# Fitting a minibinder to PhnH

PhnH, a subunit of the carbon-phosphorus lyase from Pantoea, has a helix on its surface that presents a phenylalanine among small residues such as alanine, serine and threonine. A 65-residue helical minibinder covers this patch and reaches toward a loop near the target's N-terminus.

The target sequence: MTLLASFHYSVADAQQASRRVHKAMSEPGVIVSLPLMPGQRELSSAASALLLTREEGADTLWLDPQIDSAALRSTLHFCTGMPLVSACNASLALSHARANPDPATLMARQAAAGHNRTLIIELPGLNGGLTLRLSGDGLRETRAVAPQLPPAVLAYLREHPHPGRQRSDLIFTCGETLMALPHTVRVAVC

The starting binder: ESAAETIRRLRRQLSKVGVAESYYDKYGALYNRLVRSVLAVPNITDEELLTLAAAFAAKIQAAEQ

Predicted structure:
Amino acid sequence: MTLLASFHYSVADAQQASRRVHKAMSEPGVIVSLPLMPGQRELSSAASALLLTREEGADTLWLDPQIDSAALRSTLHFCTGMPLVSACNASLALSHARANPDPATLMARQAAAGHNRTLIIELPGLNGGLTLRLSGDGLRETRAVAPQLPPAVLAYLREHPHPGRQRSDLIFTCGETLMALPHTVRVAVC
Amino acid sequence: ESAAETIRRLRRQLSKVGVAESYYDKYGALYNRLVRSVLAVPNITDEELLTLAAAFAAKIQAAEQ
Repeated sequence: MTLLASFHYSVADAQQASRRVHKAMSEPGVIVSLPLMPGQRELSSAASALLLTREEGADTLWLDPQIDSAALRSTLHFCTGMPLVSACNASLALSHARANPDPATLMARQAAAGHNRTLIIELPGLNGGLTLRLSGDGLRETRAVAPQLPPAVLAYLREHPHPGRQRSDLIFTCGETLMALPHTVRVAVC
Repeated sequence: ESAAETIRRLRRQLSKVGVAESYYDKYGALYNRLVRSVLAVPNITDEELLTLAAAFAAKIQAAEQ
């Protein structure tokens, strides 16, 4: 019975998860697996793990109303220590494909202020969607990936193909896996 | 339900995950955070209480090492 729903990593698992998140950010489009963690309501194992890898005090969190509940808010705040704030004040935004989040709308104010921001979106799959061709910094050659993106994210990437500080870092999660599209990568929707 | 009854239900879940009552005082600041988190959830279920109780137990386990 005990600890089946634990929202916690061992020190070793947390270190491995941090290294794998760093790899995904350094190698856009590469899919990494994080040490398994029980999911929490609308959060997969990878989404939960990602939030636990953040340094205490480093982030403020916006939780998409489509996945929000008082229980999830309390659990995330208790477990991570992150203040839960409005989208315009958040360094991390957590959403789900069914909410069809629009990165331009969610992150516009923070981008204008020059703050780096990350939008985390739980997807139905990191493969099987429309093909994205990735190129630029961190890549010797182009890389093709096909996360199952909601329409607003596809539109966003079509409108913002070029790297730049006005673009947010995007992290996609599914199950125990994640993939990153940092603002430094060129993205062509095929 | 009253705050007192909710806290009683929380303590039953803490017992189920192996947290002795002495830890409420030993980790009083963390326990007070836990109580505030629980009371912020209207109509909190036993499953939600268990989730938060397990998270508290995990933080205590980490601190004990």

Every structure and outcome here is a computational prediction, and none has been tested in the lab.

At the start, binder residues L30, R33 and L34 on helix 3 and L52, A55, F56 and K59 on helix 4 surround the target's F78. Binder V41 and E48 rest against target A71, and binder A58 touches target H8. Each design below is made from the best design so far and compared with it.

## Helix 3 beside the target's F78

The first design makes the replacement R33P, and the predicted effect is strongly negative. The arginine lies against target F78 and hydrogen bonds to its backbone, whereas the proline version cannot be placed reliably on the target. Proline cannot donate that bond and tends to break helices, so both may contribute.

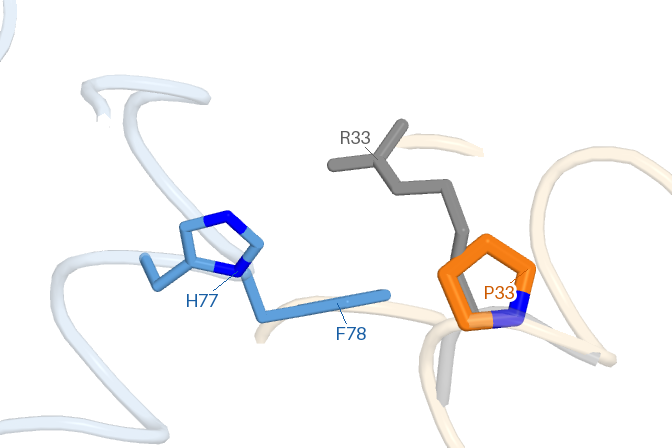
R33P laid onto the earlier pose near target H77 and F78, with the old side chain in gray, the new one in orange and target residues in blue. Dashes in these pictures mark polar contacts in a single prediction; the text goes by what most predictions agree on, which may be fewer bonds.

R33F puts an aromatic ring at the same position. Its predicted effect is also strongly negative, again with no dependable binding pose. Phenylalanine is large and fits in helices, which suggests that position 33 needs arginine's polar tip as well as its bulk.

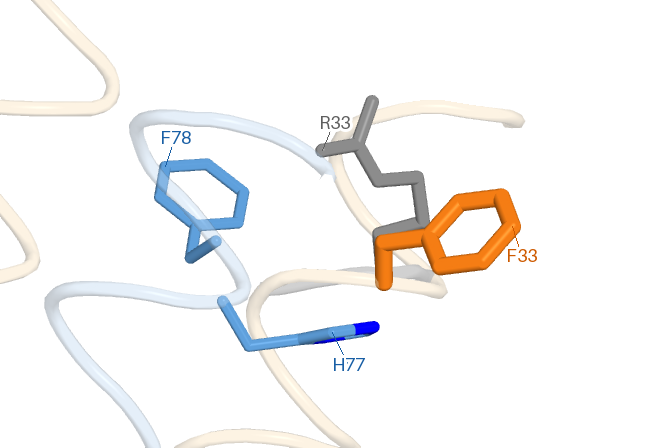
R33F laid onto the earlier pose, beside target H77 and F78.

## Along helix 4

A62L, near the end of helix 4, has a positive predicted effect and is carried forward. The alanine has no consistent partner, while leucine reaches target V11 and A14, plausibly covering more nonpolar surface.

The binder also shifts. Its A58 leaves target H8, but its V17 meets target F7, its T51 hydrogen bonds to the backbone of target G39, and its R33 gains a salt bridge with target E56. Some of the benefit may come from this new seating.

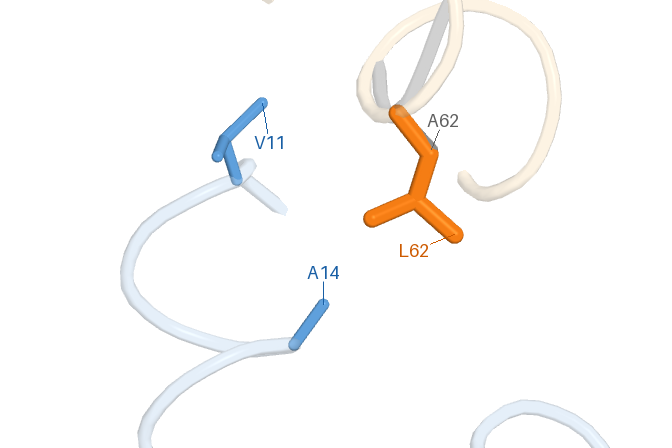
A62L with target V11 and A14, the old binder laid onto the new pose.

Next comes E47R+Q61E, at opposite ends of helix 4. The predicted effect is negative. Position 47 goes from grazing target G39 and Q40 to grazing only G39. E61 keeps the glutamine's contacts with target H8, Y9 and S10 and even adds a hydrogen bond to H8, so the contacts do not explain the setback.

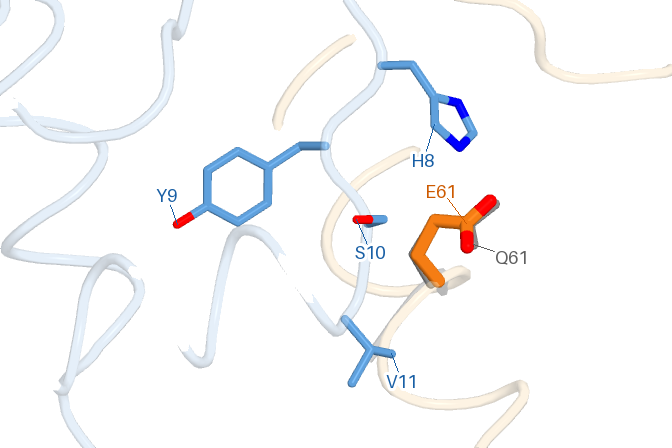
Q61E beside target H8, Y9, S10 and V11.

For L50E, the predicted effect is negative and large. The leucine rests on target P38, and with glutamate there the binder has no reliable placement. Trading a nonpolar contact for a charge may be more than this version of the interface can absorb.

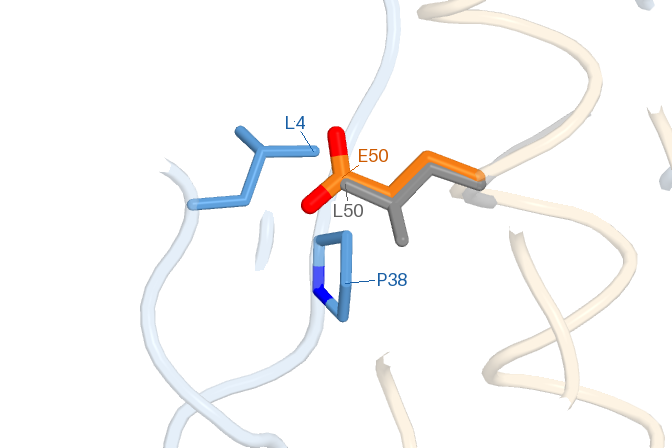
L50E laid onto the earlier pose, near target L4 and P38.

L62Q has a negative predicted effect. Where leucine covers target V11 and A14, glutamine only brushes H8 and Y9, and the pose moves. Binder A58 returns to target H8 and binder E48 pairs with target R41, but binder V17 and A54 leave target F7, and the bond to target G39 disappears. Leucine therefore seems to help hold the whole binder in position.

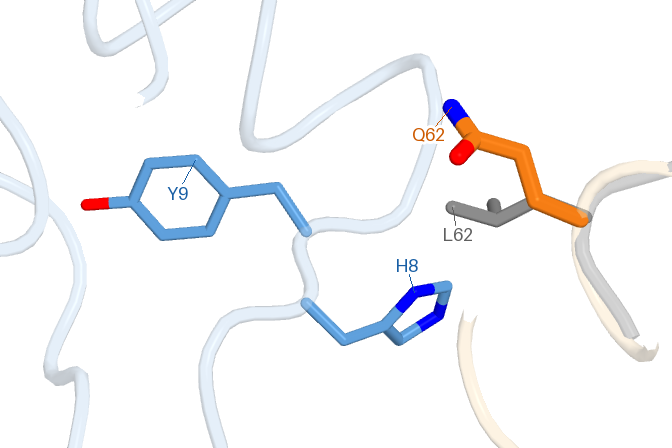
L62Q with target H8 and Y9, the old binder laid onto the new pose.

With T51I+Q61R, the predicted effect is positive, and both replacements are kept. Isoleucine gives up threonine's hydrogen bond to the backbone of target G39 and lies against G39 and Q40 instead. R61 only skims target H8 and Y9, where glutamine sat against H8, Y9 and S10. Better packing at 51 is one possible explanation, though neither replacement is tested alone.

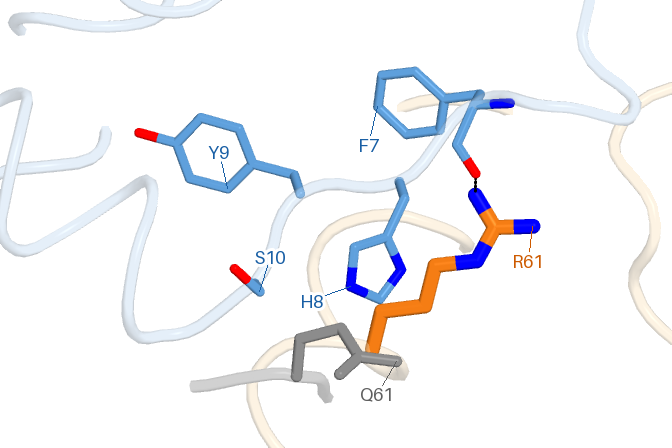
Q61R next to target F7, H8, Y9 and S10.

## Around the target's F78 and its flanks

T45S+L52F changes a binder loop and helix 4, with a strongly negative predicted effect. Position 45 has no lasting contact before or after. Binder F52 keeps the leucine's contacts with target T75 and F78 and adds S74. Nothing in these contacts accounts for the loss, which shows that touching more residues need not improve a design.

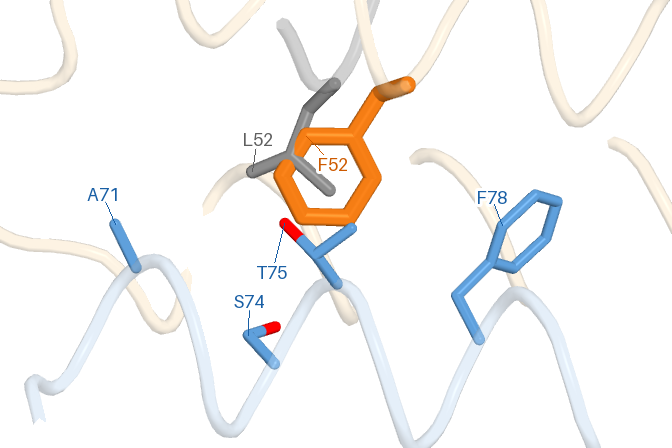
Binder L52F against target A71, S74, T75 and F78.

The next design is D25E+R33K+L52F+L62R. Here too the predicted effect is strongly negative. Lysine at 33 still touches target F78 but loses both the backbone hydrogen bond and the salt bridge to target E56. R62 gives up target A14 without finding a steady partner, F52 again adds target S74, and position 25 on helix 2 stays out of the interface.

Elsewhere, binder S37 and A55 gain target F78 and C79 respectively, while binder V41 loses target A70. The missing bonds at 33 are a likely cause, suggesting that positive charge alone cannot stand in for arginine's branched set of hydrogen bond donors.

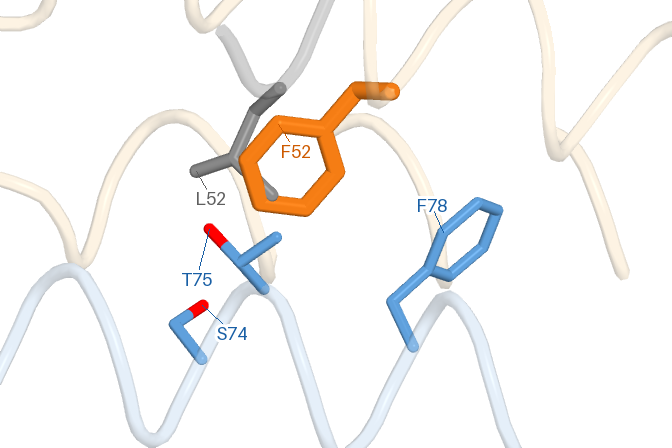
Binder L52F with target S74, T75 and F78.

V17A+R33Q+L34V+Q65M gives a large negative predicted effect. Q33 makes neither of arginine's polar links and hardly reaches target F78, although the smaller V34 still touches it. A17 on helix 1 grazes target H8, and M65 at the binder's tail loses target V11.

The pose shifts, bringing binder A58 to target S6 and taking binder A54 off target P38. Binder K59 also loses its salt bridge to target E56 and its bond to the backbone of target C79. The loss of polar links around F78 probably matters, but no single replacement can be blamed.

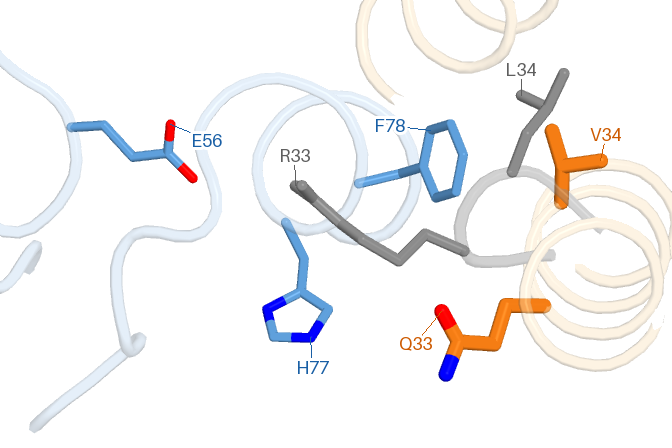
R33Q and L34V near target E56, H77 and F78.

L50E+L52F+A55L+L62R places all its replacements on helix 4. The predicted effect is positive, making this the best design so far. Alanine at 55 touches only target F78, whereas leucine extends to the target's L52 and C79 as well. R62 leaves target A14 to lie against T53 and hydrogen bond to the target backbone at L52 and T53.

Binder F52 adds target S74, and E50 settles against target L4, which the leucine only grazed. Binder S37 gains target F78, binder R61 bonds to the backbone of target Y9, and binder V41 loses target A70.

Three of these replacements appeared earlier in designs that fared much worse. A55L is the newcomer, and its extra nonpolar bulk may seat the helix so that the others fit, but only the combination can be credited.

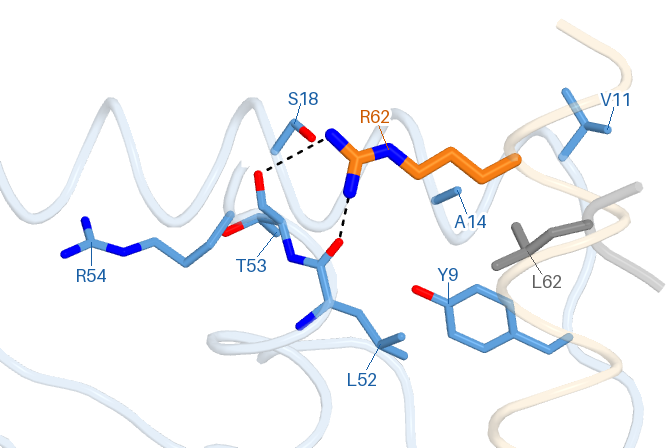
L62R among target residues including V11, A14, L52 and T53.

The predicted effect of R33H+L34M+A54L+R61K is strongly negative. H33 and M34 both touch target F78, but histidine makes neither of arginine's polar links. L54 keeps target F7 and loses P38, while K61 lets go of target Y9 and S10. As the pose moves, binder S37 leaves target F78 and binder L55 leaves target L52. Removing hydrogen-bonding arginines from two parts of the interface plausibly loosens the fit.

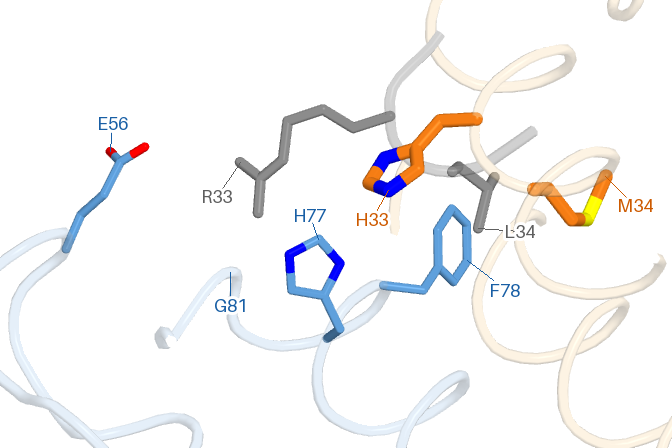
R33H and L34M near target E56, H77, F78 and G81.

## The target's N-terminal loop and the central patch

A4E+A57L has a positive predicted effect, and both replacements go forward. Position 4 on helix 1 makes no steady contact either way. On helix 4, leucine at 57 reaches target F7 and Y9, which alanine did not. Binder E50, A58 and R61 also pick up target L3, M37 and V11 respectively, while binder Q65 loses V11. Leucine suits aromatic surfaces, so A57L is the likelier contributor, although it is not isolated.

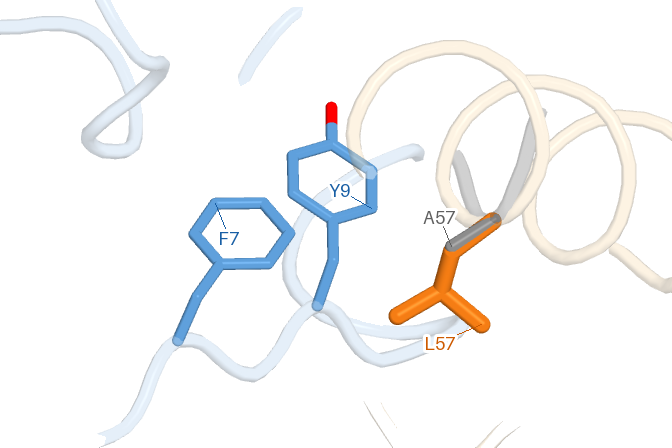
A57L beside target F7 and Y9.

Back on helix 3, R33I+L34F produces a strongly negative predicted effect. Both original residues touch target F78, with arginine also bonding to its backbone and pairing with target E56. The new design has no trustworthy pose. Neither new side chain can supply those bonds, consistent with the other losses at 33.

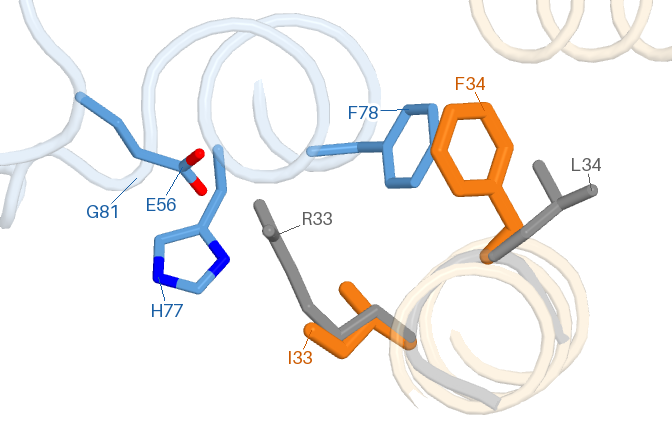
R33I and L34F laid onto the earlier pose, near target E56, H77, F78 and G81.

For S37N+I51E+A54K+R61E, the predicted effect is strongly negative. No reliable pose emerges, so only the old contacts offer clues. S37 sits against target S74 and F78, I51 against target P38 and Q40, and A54 against target F7 and P38, while R61 bonds to the backbone of target Y9. New charges beside the nonpolar F7 and P38 may be costly, as may losing that bond.

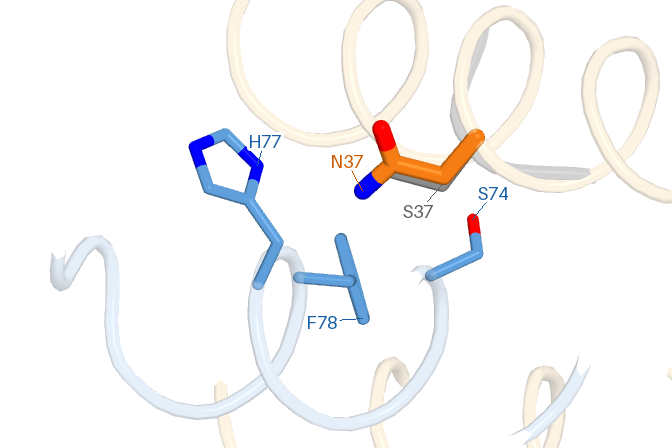
S37N laid onto the earlier pose, beside target S74, H77 and F78.

L57Y+A58E alters two neighbors on helix 4, and the predicted effect is negative by a wide margin. Tyrosine loses leucine's hold on target F7 and Y9, and E58 keeps target Y9 but loses M37. Binder R33 and S37 also stop packing against target F78, and binder A54 leaves target P38. The larger, more polar pair may keep the helix from lying close.

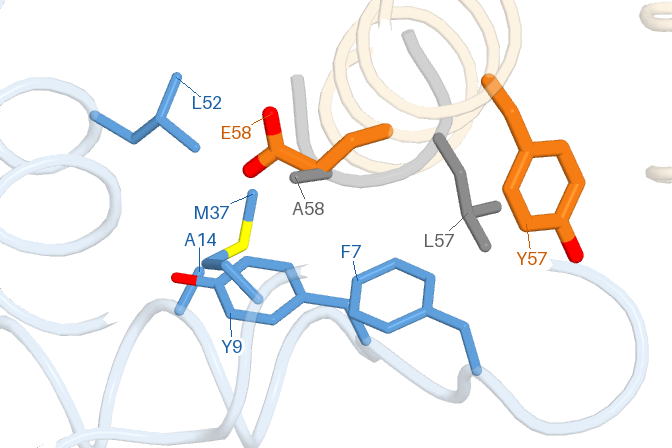
A58E and L57Y with target F7, Y9, A14, M37 and L52.

## The rim at binder position 50

E50H is about neutral in its predicted effect, so glutamate stays. The contact simply moves from target L3 to target P38, apparently an even trade.

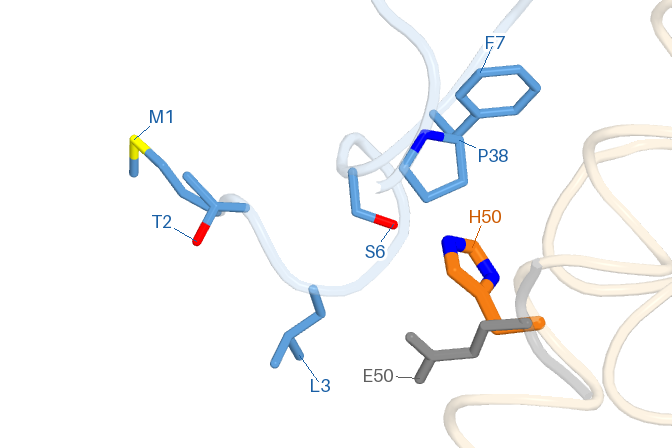
E50H near target residues including L3, F7 and P38.

E50D likewise leaves the prediction essentially unchanged and is not kept. The shorter acid touches target L4 instead of L3, and binder V17 also gains target L4. Position 50 seems tolerant in this setting, perhaps because the rest of helix 4 is better supported than when L50E was tried alone.

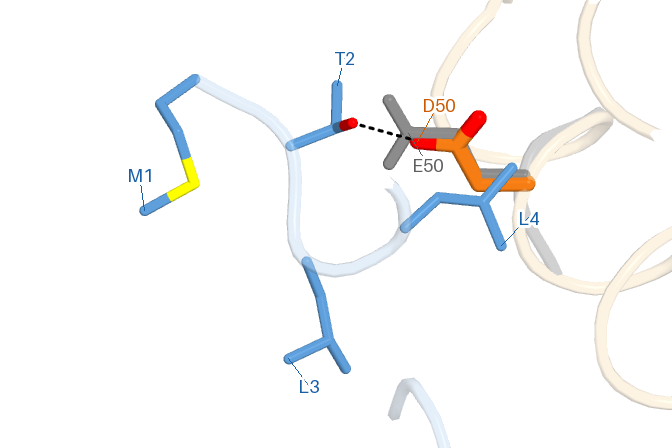
E50D beside target M1, T2, L3 and L4.

## The whole interface

The best design overall is the one completed by A4E+A57L. It carries A4E+L50E+T51I+L52F+A55L+A57L+Q61R+A62R relative to the start, and is predicted to be far better, with a confidently modelled interface.

Its sequence: ESAEETIRRLRRQLSKVGVAESYYDKYGALYNRLVRSVLAVPNITDEELEIFAALFLAKIRRAEQ

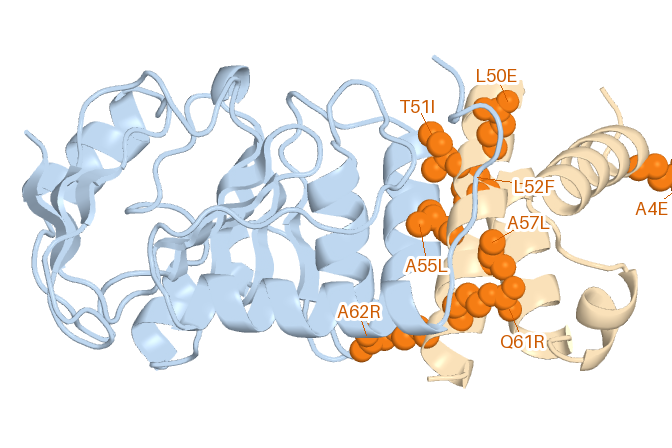
The final complex, with the target in pale blue, the binder in pale orange and side chains that differ from the start as orange spheres.

The predictions favor a binder that encloses target F78 in nonpolar side chains, here L30, L34, F52, L55 and F56, with polar links around them. Binder R33 and K59 both pair with target E56 and bond to the target backbone at F78 and C79 respectively. Arginine at 33 is the clearest preference, since every design that replaces it fares much worse.

They also favor a helix 4 that reaches the neighboring surface, with isoleucine at 51 against target P38 and Q40, leucine at 57 against target F7 and Y9, and small alanines at 54 and 58. Arginines at 61 and 62 bond to the target backbone. Most of these preferences come from combined replacements, and position 62 depends on context: leucine helps on its own, while arginine finds its partners only in the remodelled helix. In that helix, position 50 accepts glutamate, aspartate or histidine.

The changes to avoid, according to the predictions, are any loss of R33, glutamine in place of leucine at 62, and the combinations that put glutamate at 61 or charged side chains at 51, 54 and 58.